The target is the divalent-cation tolerance protein CutA from Dyella, and the sequence used may cover only one domain of it. Its site combines helical surfaces, strands bearing aromatic and acidic side chains, and a neighbouring loop. The binder is a 118-residue nanobody, numbered sequentially along its chain rather than by an antibody convention. All structures and effects on binding are computational predictions, not measurements.

Target sequence: MPDDVLVCLSTCPGAETARALAETLVAEGLAACVNQLPGAISTYAWQGRLHSDPEVLLVIKTTAGRFEALRERLVALHPYEVPELVALPVVDGHATYLDWVRAHAAVGGDGPAPSPAP

Starting nanobody: QVQLVEYGGGSVQAGGYLRLSCVASGSISSFKSVGWYRQAPGKERELVASIIRVDFLVYADSVKGRFTISRDNAKNTVYLQMNSLKPEDTAVYYCAANDGSGRAGTYWGQGTQVTVSS

In the starting model, the nanobody's CDR2 lies against the target helices containing Ala20 and Leu77, and its CDR1 reaches target Glu81. CDR3 extends across the strands around target Trp46 and Asp53. Each round edits the current lead, initially this design, and is compared with it.

Round 1 makes the CDR2 edit Ile52Trp, and the predicted effect is strongly negative. Ile52 packs against target Pro79, whereas the tryptophan variant cannot be placed reliably on the target. The indole may be too large for this space, although there are no dependable new contacts to confirm it.

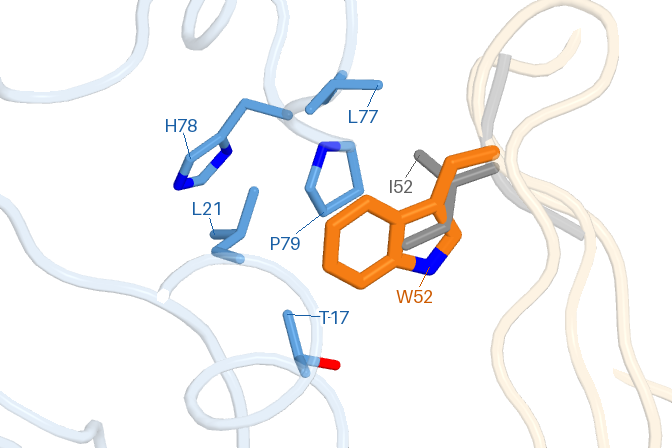
Ile52Trp near target Leu77, His78 and Pro79, with the old side chain gray, the new one orange and target residues blue. Only one of the repeated predictions is pictured each time, with dashes for its possible hydrogen bonds; only those that persist from model to model count as bonds in the text.

Round 2 combines Arg53Lys and Phe56Trp in CDR2, with a strongly negative predicted effect. Arg53 hydrogen-bonds to the backbone of target Val75, His78 and Tyr80, while Phe56 rests on target Ala20, Leu21 and Leu77. The variant yields no trustworthy complex. Lysine lacks arginine's broad hydrogen-bonding group and tryptophan needs more room than phenylalanine, so either edit could be responsible.

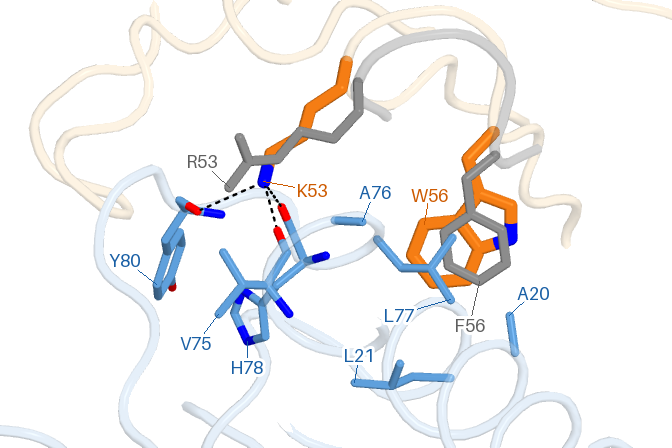
Arg53Lys and Phe56Trp beside target Ala20, Leu21 and the Val75 to Tyr80 stretch.

In round 3, Arg53Val and Val58Gly together have a large negative predicted effect. Valine cannot reproduce the side-chain hydrogen bonds of Arg53, and glycine removes the CDR2 side chain that covers target Glu16, Thr17 and Ala20. The binding arrangement becomes uncertain, and the two losses cannot be separated.

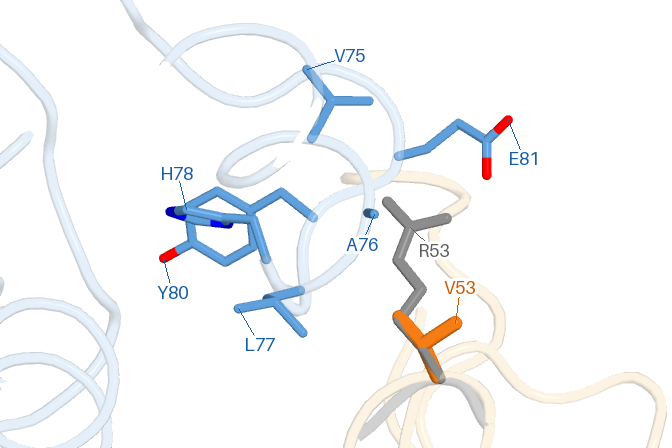
Arg53Val, overlaid on the earlier design's pose, near target Val75, His78 and Tyr80.

Round 4 introduces Ser101Leu and Gly102Arg in CDR3, and the predicted effect is positive. Leu101 packs on target Trp46, as the serine did. Gly102 only grazed target Tyr44 and Tyr80, but Arg102 lies against both rings and forms a salt bridge with target Glu55. A long cationic side chain plausibly suits this mixed aromatic and acidic surface, though the edits are not tested apart. The variant becomes the current lead.

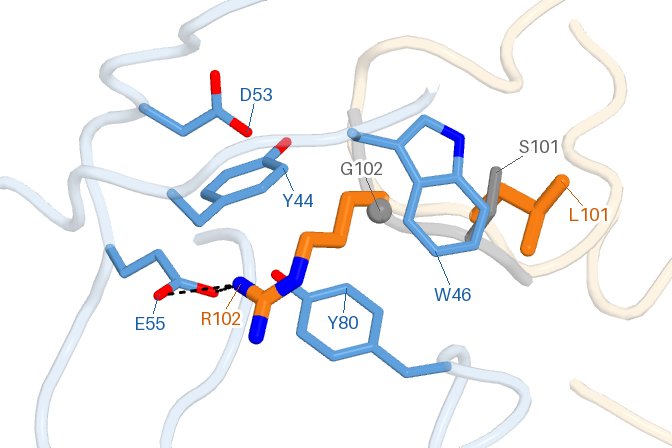
Ser101Leu and Gly102Arg with target Tyr44, Trp46, Glu55 and Tyr80.

For Lys32His in CDR1 with Val58Asn in CDR2, in round 5, the predicted effect is strongly negative. His32 gives up the lysine's salt bridge to target Glu81 and bonds to the backbone of target His78 and Tyr80. Asn58 loses the valine's packing on target Glu16 and scarcely reaches Ala20. The nanobody shifts, its Ser33 gains a hydrogen bond to target Pro79, and its Arg53 loses its bonds to the target backbone. The new contacts apparently do not make up for those displaced.

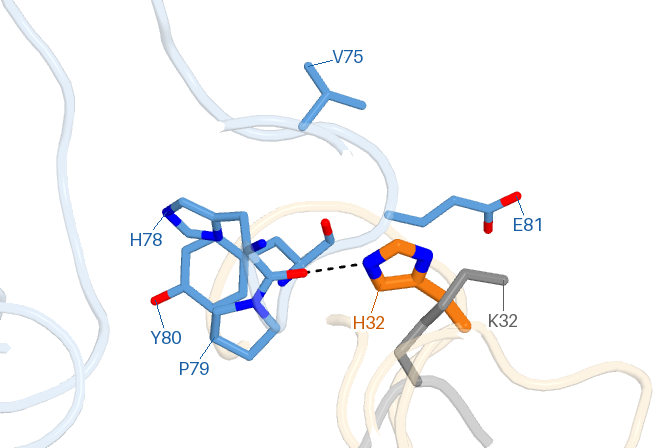
Lys32His beside target His78, Pro79, Tyr80 and Glu81.

Round 6 pairs Arg102His with Ala104Tyr in CDR3, giving a negative predicted effect. His102 hydrogen-bonds to target Tyr44 and touches Trp46, but loses the arginine's contacts with Glu55 and Tyr80. Tyr104 packs and hydrogen-bonds with target His51, which the alanine hardly reached. The lost salt bridge may outweigh these gains, but neither edit is isolated.

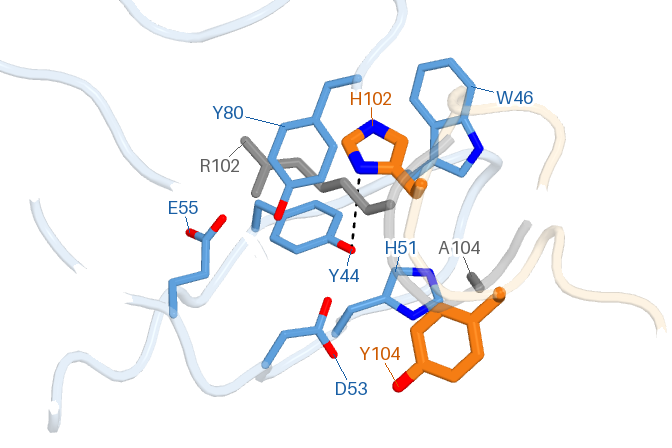
Arg102His and Ala104Tyr among target Tyr44, Trp46, His51 and Glu55.

Round 7 tests Arg103Phe alone, and the predicted effect is negative. In CDR3, Arg103 hydrogen-bonds to the backbone of target Pro13 and Pro54 and packs against Asp53 and Pro54. Phenylalanine retains only the Asp53 contact. This suggests that the position needs hydrogen-bond donors on a long side chain, which a nonpolar ring cannot supply.

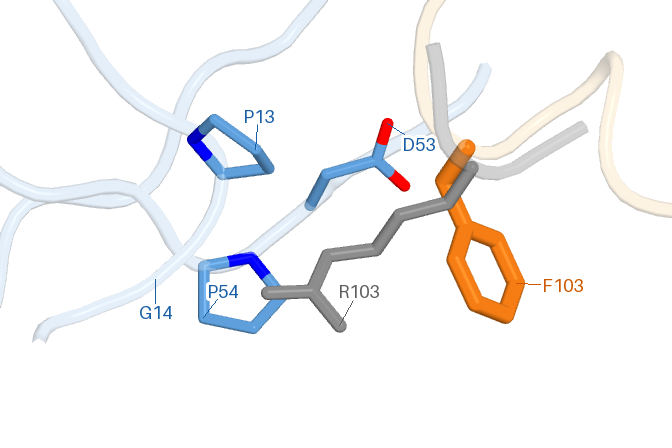
Arg103Phe near target Pro13, Asp53 and Pro54.

The edits of round 8, Lys32Asn and Gly100Met, have a strongly negative predicted effect. In the current lead, Lys32 pairs with the charge of target Glu81, and Gly100 in CDR3 bonds to the same residue backbone to backbone. No reliable complex emerges for the variant. Removing the charge or crowding the close backbone approach could each account for this.

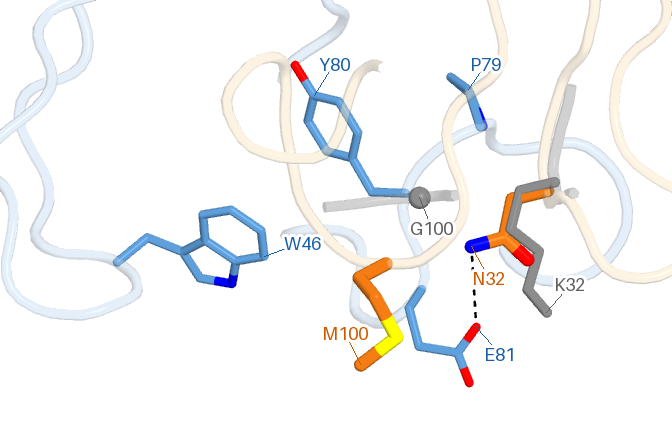
Lys32Asn and Gly100Met around target Pro79, Tyr80 and Glu81.

Round 9 brings Arg53Trp and Gly100His, and the predicted effect is again strongly negative. The model cannot settle on a placement for the nanobody. Both edits put rings where the current lead hydrogen-bonds to the target backbone between Val75 and Glu81, so obstruction is plausible at either position.

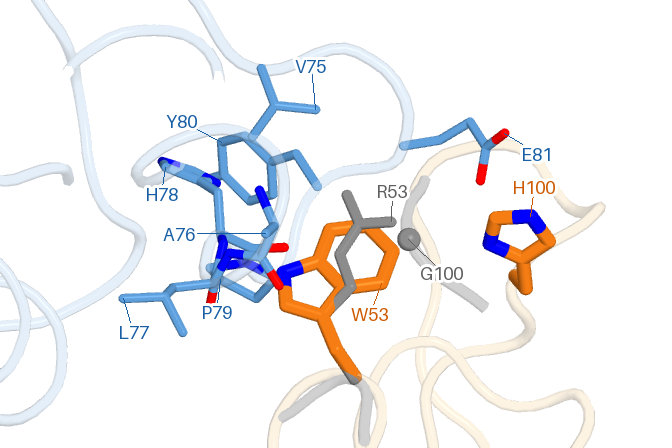
Arg53Trp and Gly100His, overlaid on the earlier design's pose, along target Val75 to Glu81.

With Leu101Val in round 10, the predicted effect is neutral. Valine still packs on target Trp46, while nanobody Arg103 and Ala104 gain backbone hydrogen bonds to target Asp53 and Tyr44, respectively. These additions bring no evident benefit. Position 101 appears to accept either aliphatic side chain, and the current lead keeps leucine.

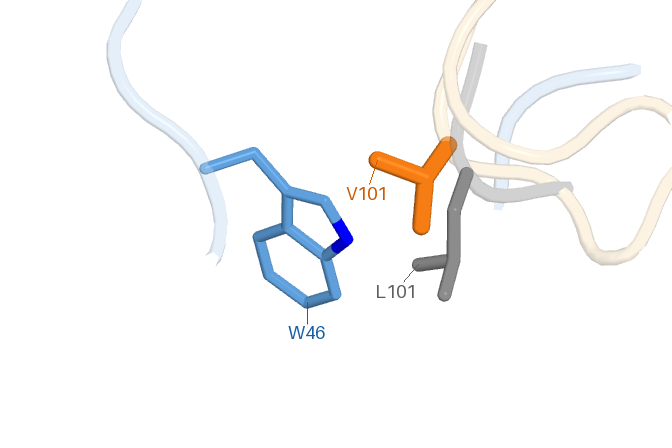
Leu101Val against target Trp46.

Round 11 combines Tyr59Phe and Arg103Leu, for a negative predicted effect. Position 59 in CDR2 makes only marginal contact near target Glu16 with either ring. Leu103 packs on target Pro13 and Asp53 but cannot form the arginine's hydrogen bonds, and nanobody Lys32 loses its packing on target Glu81. Given round 7, position 103 is the likelier cause.

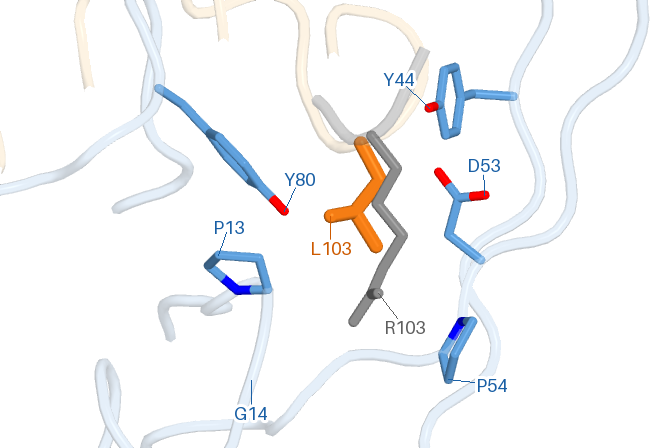
Arg103Leu beside target Pro13, Asp53 and Pro54.

In round 12, the predicted effect of Arg102Tyr is strongly negative. Tyrosine preserves the packing on target Tyr44 and Tyr80 but not the salt bridge to Glu55. Because this is a single edit, it suggests that covering the aromatic residues is insufficient without the positive charge.

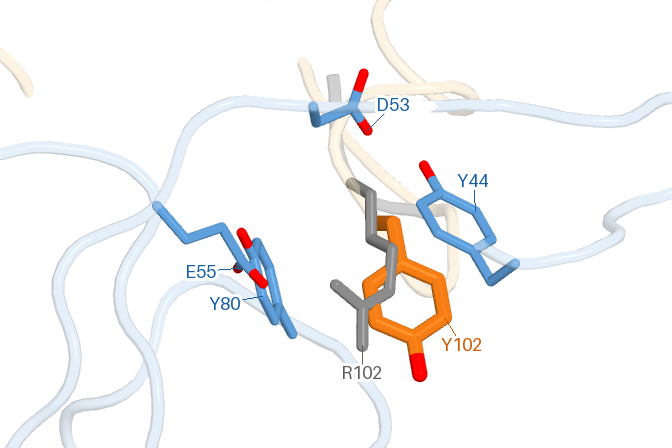
Arg102Tyr among target Tyr44, Glu55 and Tyr80.

Round 13 places Arg102Trp at the same position, also with a large negative predicted effect. The indole contacts target Tyr44 and Trp46, losing both the Tyr80 packing and the Glu55 salt bridge. A larger aromatic surface apparently does not substitute for charge pairing here.

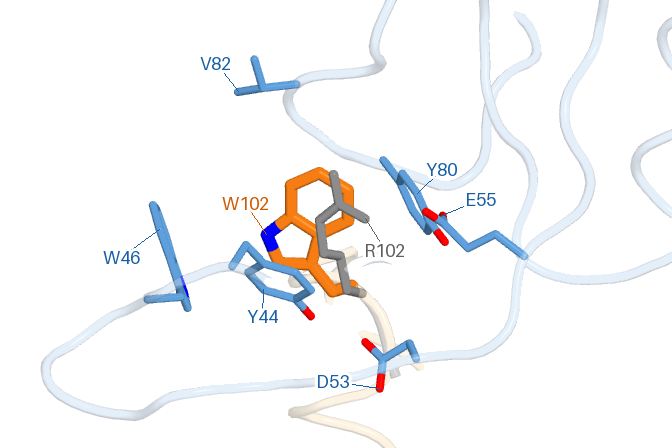
Arg102Trp with target Tyr44, Trp46, Glu55 and Tyr80.

Phe56Asn follows in round 14, and its predicted effect is strongly negative. Phenylalanine spans the hydrophobic patch of target Ala20, Leu21 and Leu77. Asparagine touches only Leu77, adding a hydrogen bond to its backbone. That bond seems poor compensation for uncovering nonpolar surface on the other helix.

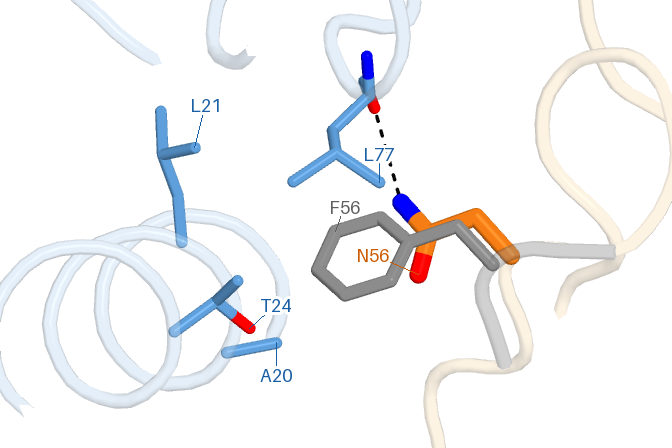
Phe56Asn over target Ala20, Leu21 and Leu77.

Round 15 makes the edit Ile52Asn, and the predicted effect is positive. Instead of packing on target Pro79, Asn52 hydrogen-bonds to the backbone of target Ala76 and Leu77 and rests against Leu77. A small amide probably suits this helix end, where backbone carbonyls tend to be free of helical partners.

The neighbouring nanobody residues also rearrange. Lys32 takes over hydrogen bonding to the backbone of target Val75 and His78, while Arg53 leaves those bonds and now pairs with target Glu81. The variant becomes the current lead, carrying Asn52, Leu101 and Arg102.

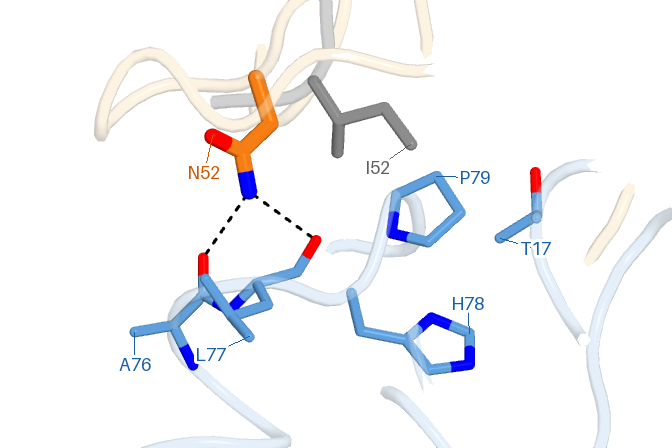
Ile52Asn beside target Ala76, Leu77 and Pro79.

Round 16 joins Val54Asp in CDR2 with Arg103Tyr, and the predicted effect is negative. Aspartate largely loses the valine's contact with target Ala76. Tyr103 keeps contact with target Asp53 and gains a backbone hydrogen bond to Tyr80, but the arginine's bonds to Pro13 and Pro54 disappear. Nanobody Gly100 also loses its bond to target Val82, and framework Glu46 comes near the like-charged target Glu16. Either edit may contribute.

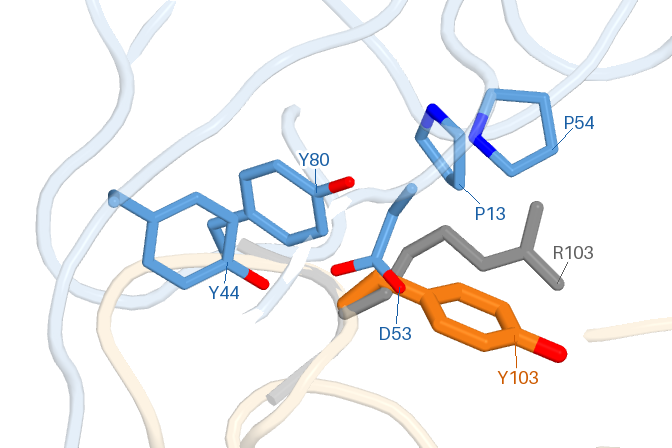
Arg103Tyr near target Pro13, Asp53, Pro54 and Tyr80.

Lys32Phe and Arg102Lys, in round 17, produce a strongly negative predicted effect. Lys102 preserves the contacts that arginine makes in the current lead, including a hydrogen bond to target Thr11 and salt bridges to Glu55 and Glu84. Phe32 loses the lysine's bonds to the backbone of target Val75, His78 and Tyr80 and only brushes Glu81. Nanobody Ser33 also loses its bond to target Pro79. The contacts point toward position 32, though the pairing leaves this unproven.

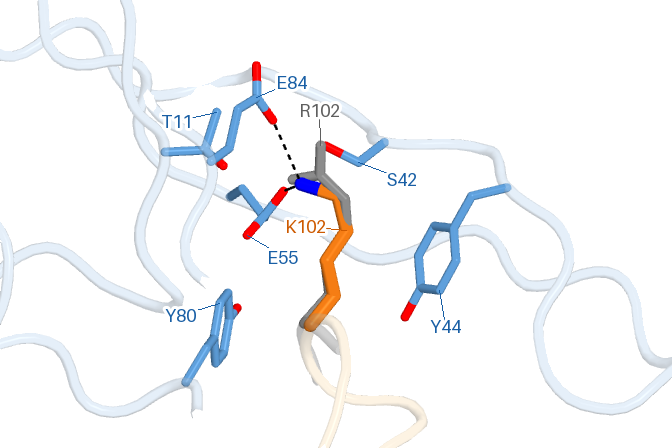
Arg102Lys among target Thr11, Tyr44, Glu55, Tyr80 and Glu84.

Round 18 tests Arg53Asn, whose predicted effect is neutral. Asparagine drops the salt bridge to target Glu81 and makes only faint contact with Ala76. Arg53 therefore seems dispensable in this design, perhaps because Lys32 now serves the target backbone groups that it once engaged. The current lead is unchanged.

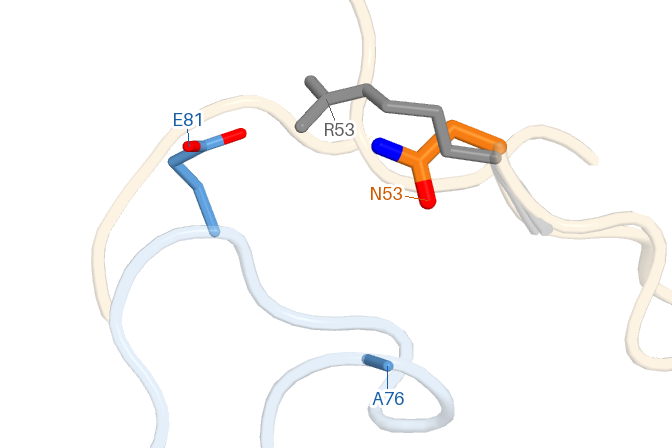
Arg53Asn near target Ala76 and Glu81.

In round 19, Gly100Asp with Arg103His gives a negative predicted effect. Asp100 touches target Trp46 and keeps the backbone bond to Glu81, but loses the one to Val82. His103 packs on target Pro13 and Asp53 without the arginine's hydrogen bonds. Nanobody Leu101 also loses contact with target Trp46, and Arg102 its bond to target Thr11, suggesting a wider disturbance of CDR3 that cannot be assigned to one edit.

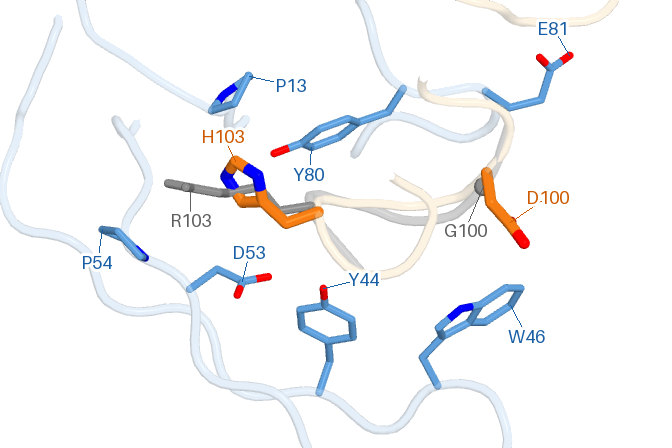
Gly100Asp and Arg103His with target Pro13, Trp46, Asp53 and Glu81.

The best design overall is that of round 15, which differs from the start by Ile52Asn, Ser101Leu and Gly102Arg. Its predicted binding is far better than that of the starting nanobody, and its interface is modelled with confidence.

Final nanobody: QVQLVEYGGGSVQAGGYLRLSCVASGSISSFKSVGWYRQAPGKERELVASINRVDFLVYADSVKGRFTISRDNAKNTVYLQMNSLKPEDTAVYYCAANDGLRRAGTYWGQGTQVTVSS

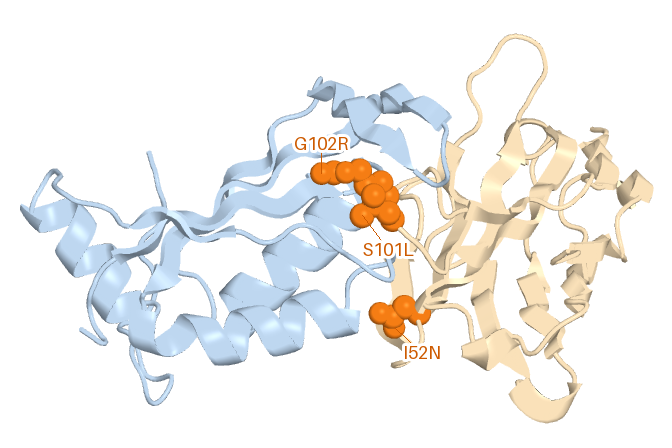
The final complex, with the target pale blue, the nanobody pale orange and the side chains that differ from the start as orange spheres.

Against this target, the predictions favor hydrogen-bond donors facing exposed backbone. A small amide at nanobody position 52 and lysine at 32 serve the target stretch from Val75 to Tyr80, and with these in place position 53 tolerates asparagine. Arginine at 103 reaches the backbone of target Pro13 and Pro54. At 102, the predictions favor a long positive side chain that lies against target Tyr44 and Tyr80 while pairing with Glu55 and Glu84. Arginine is the supported choice, since lysine makes the same contacts but appears only in an unfavorable pair.

Nonpolar side chains are favored elsewhere: phenylalanine at nanobody position 56 over target Ala20, Leu21 and Leu77, and leucine or valine at 101 against target Trp46. Keeping nanobody Val58 and Gly100 also looks prudent, although they are replaced only alongside other edits. The predictions argue against tryptophan at 52, a small polar residue at 56, and aromatic or other uncharged replacements for the arginines at 102 and 103.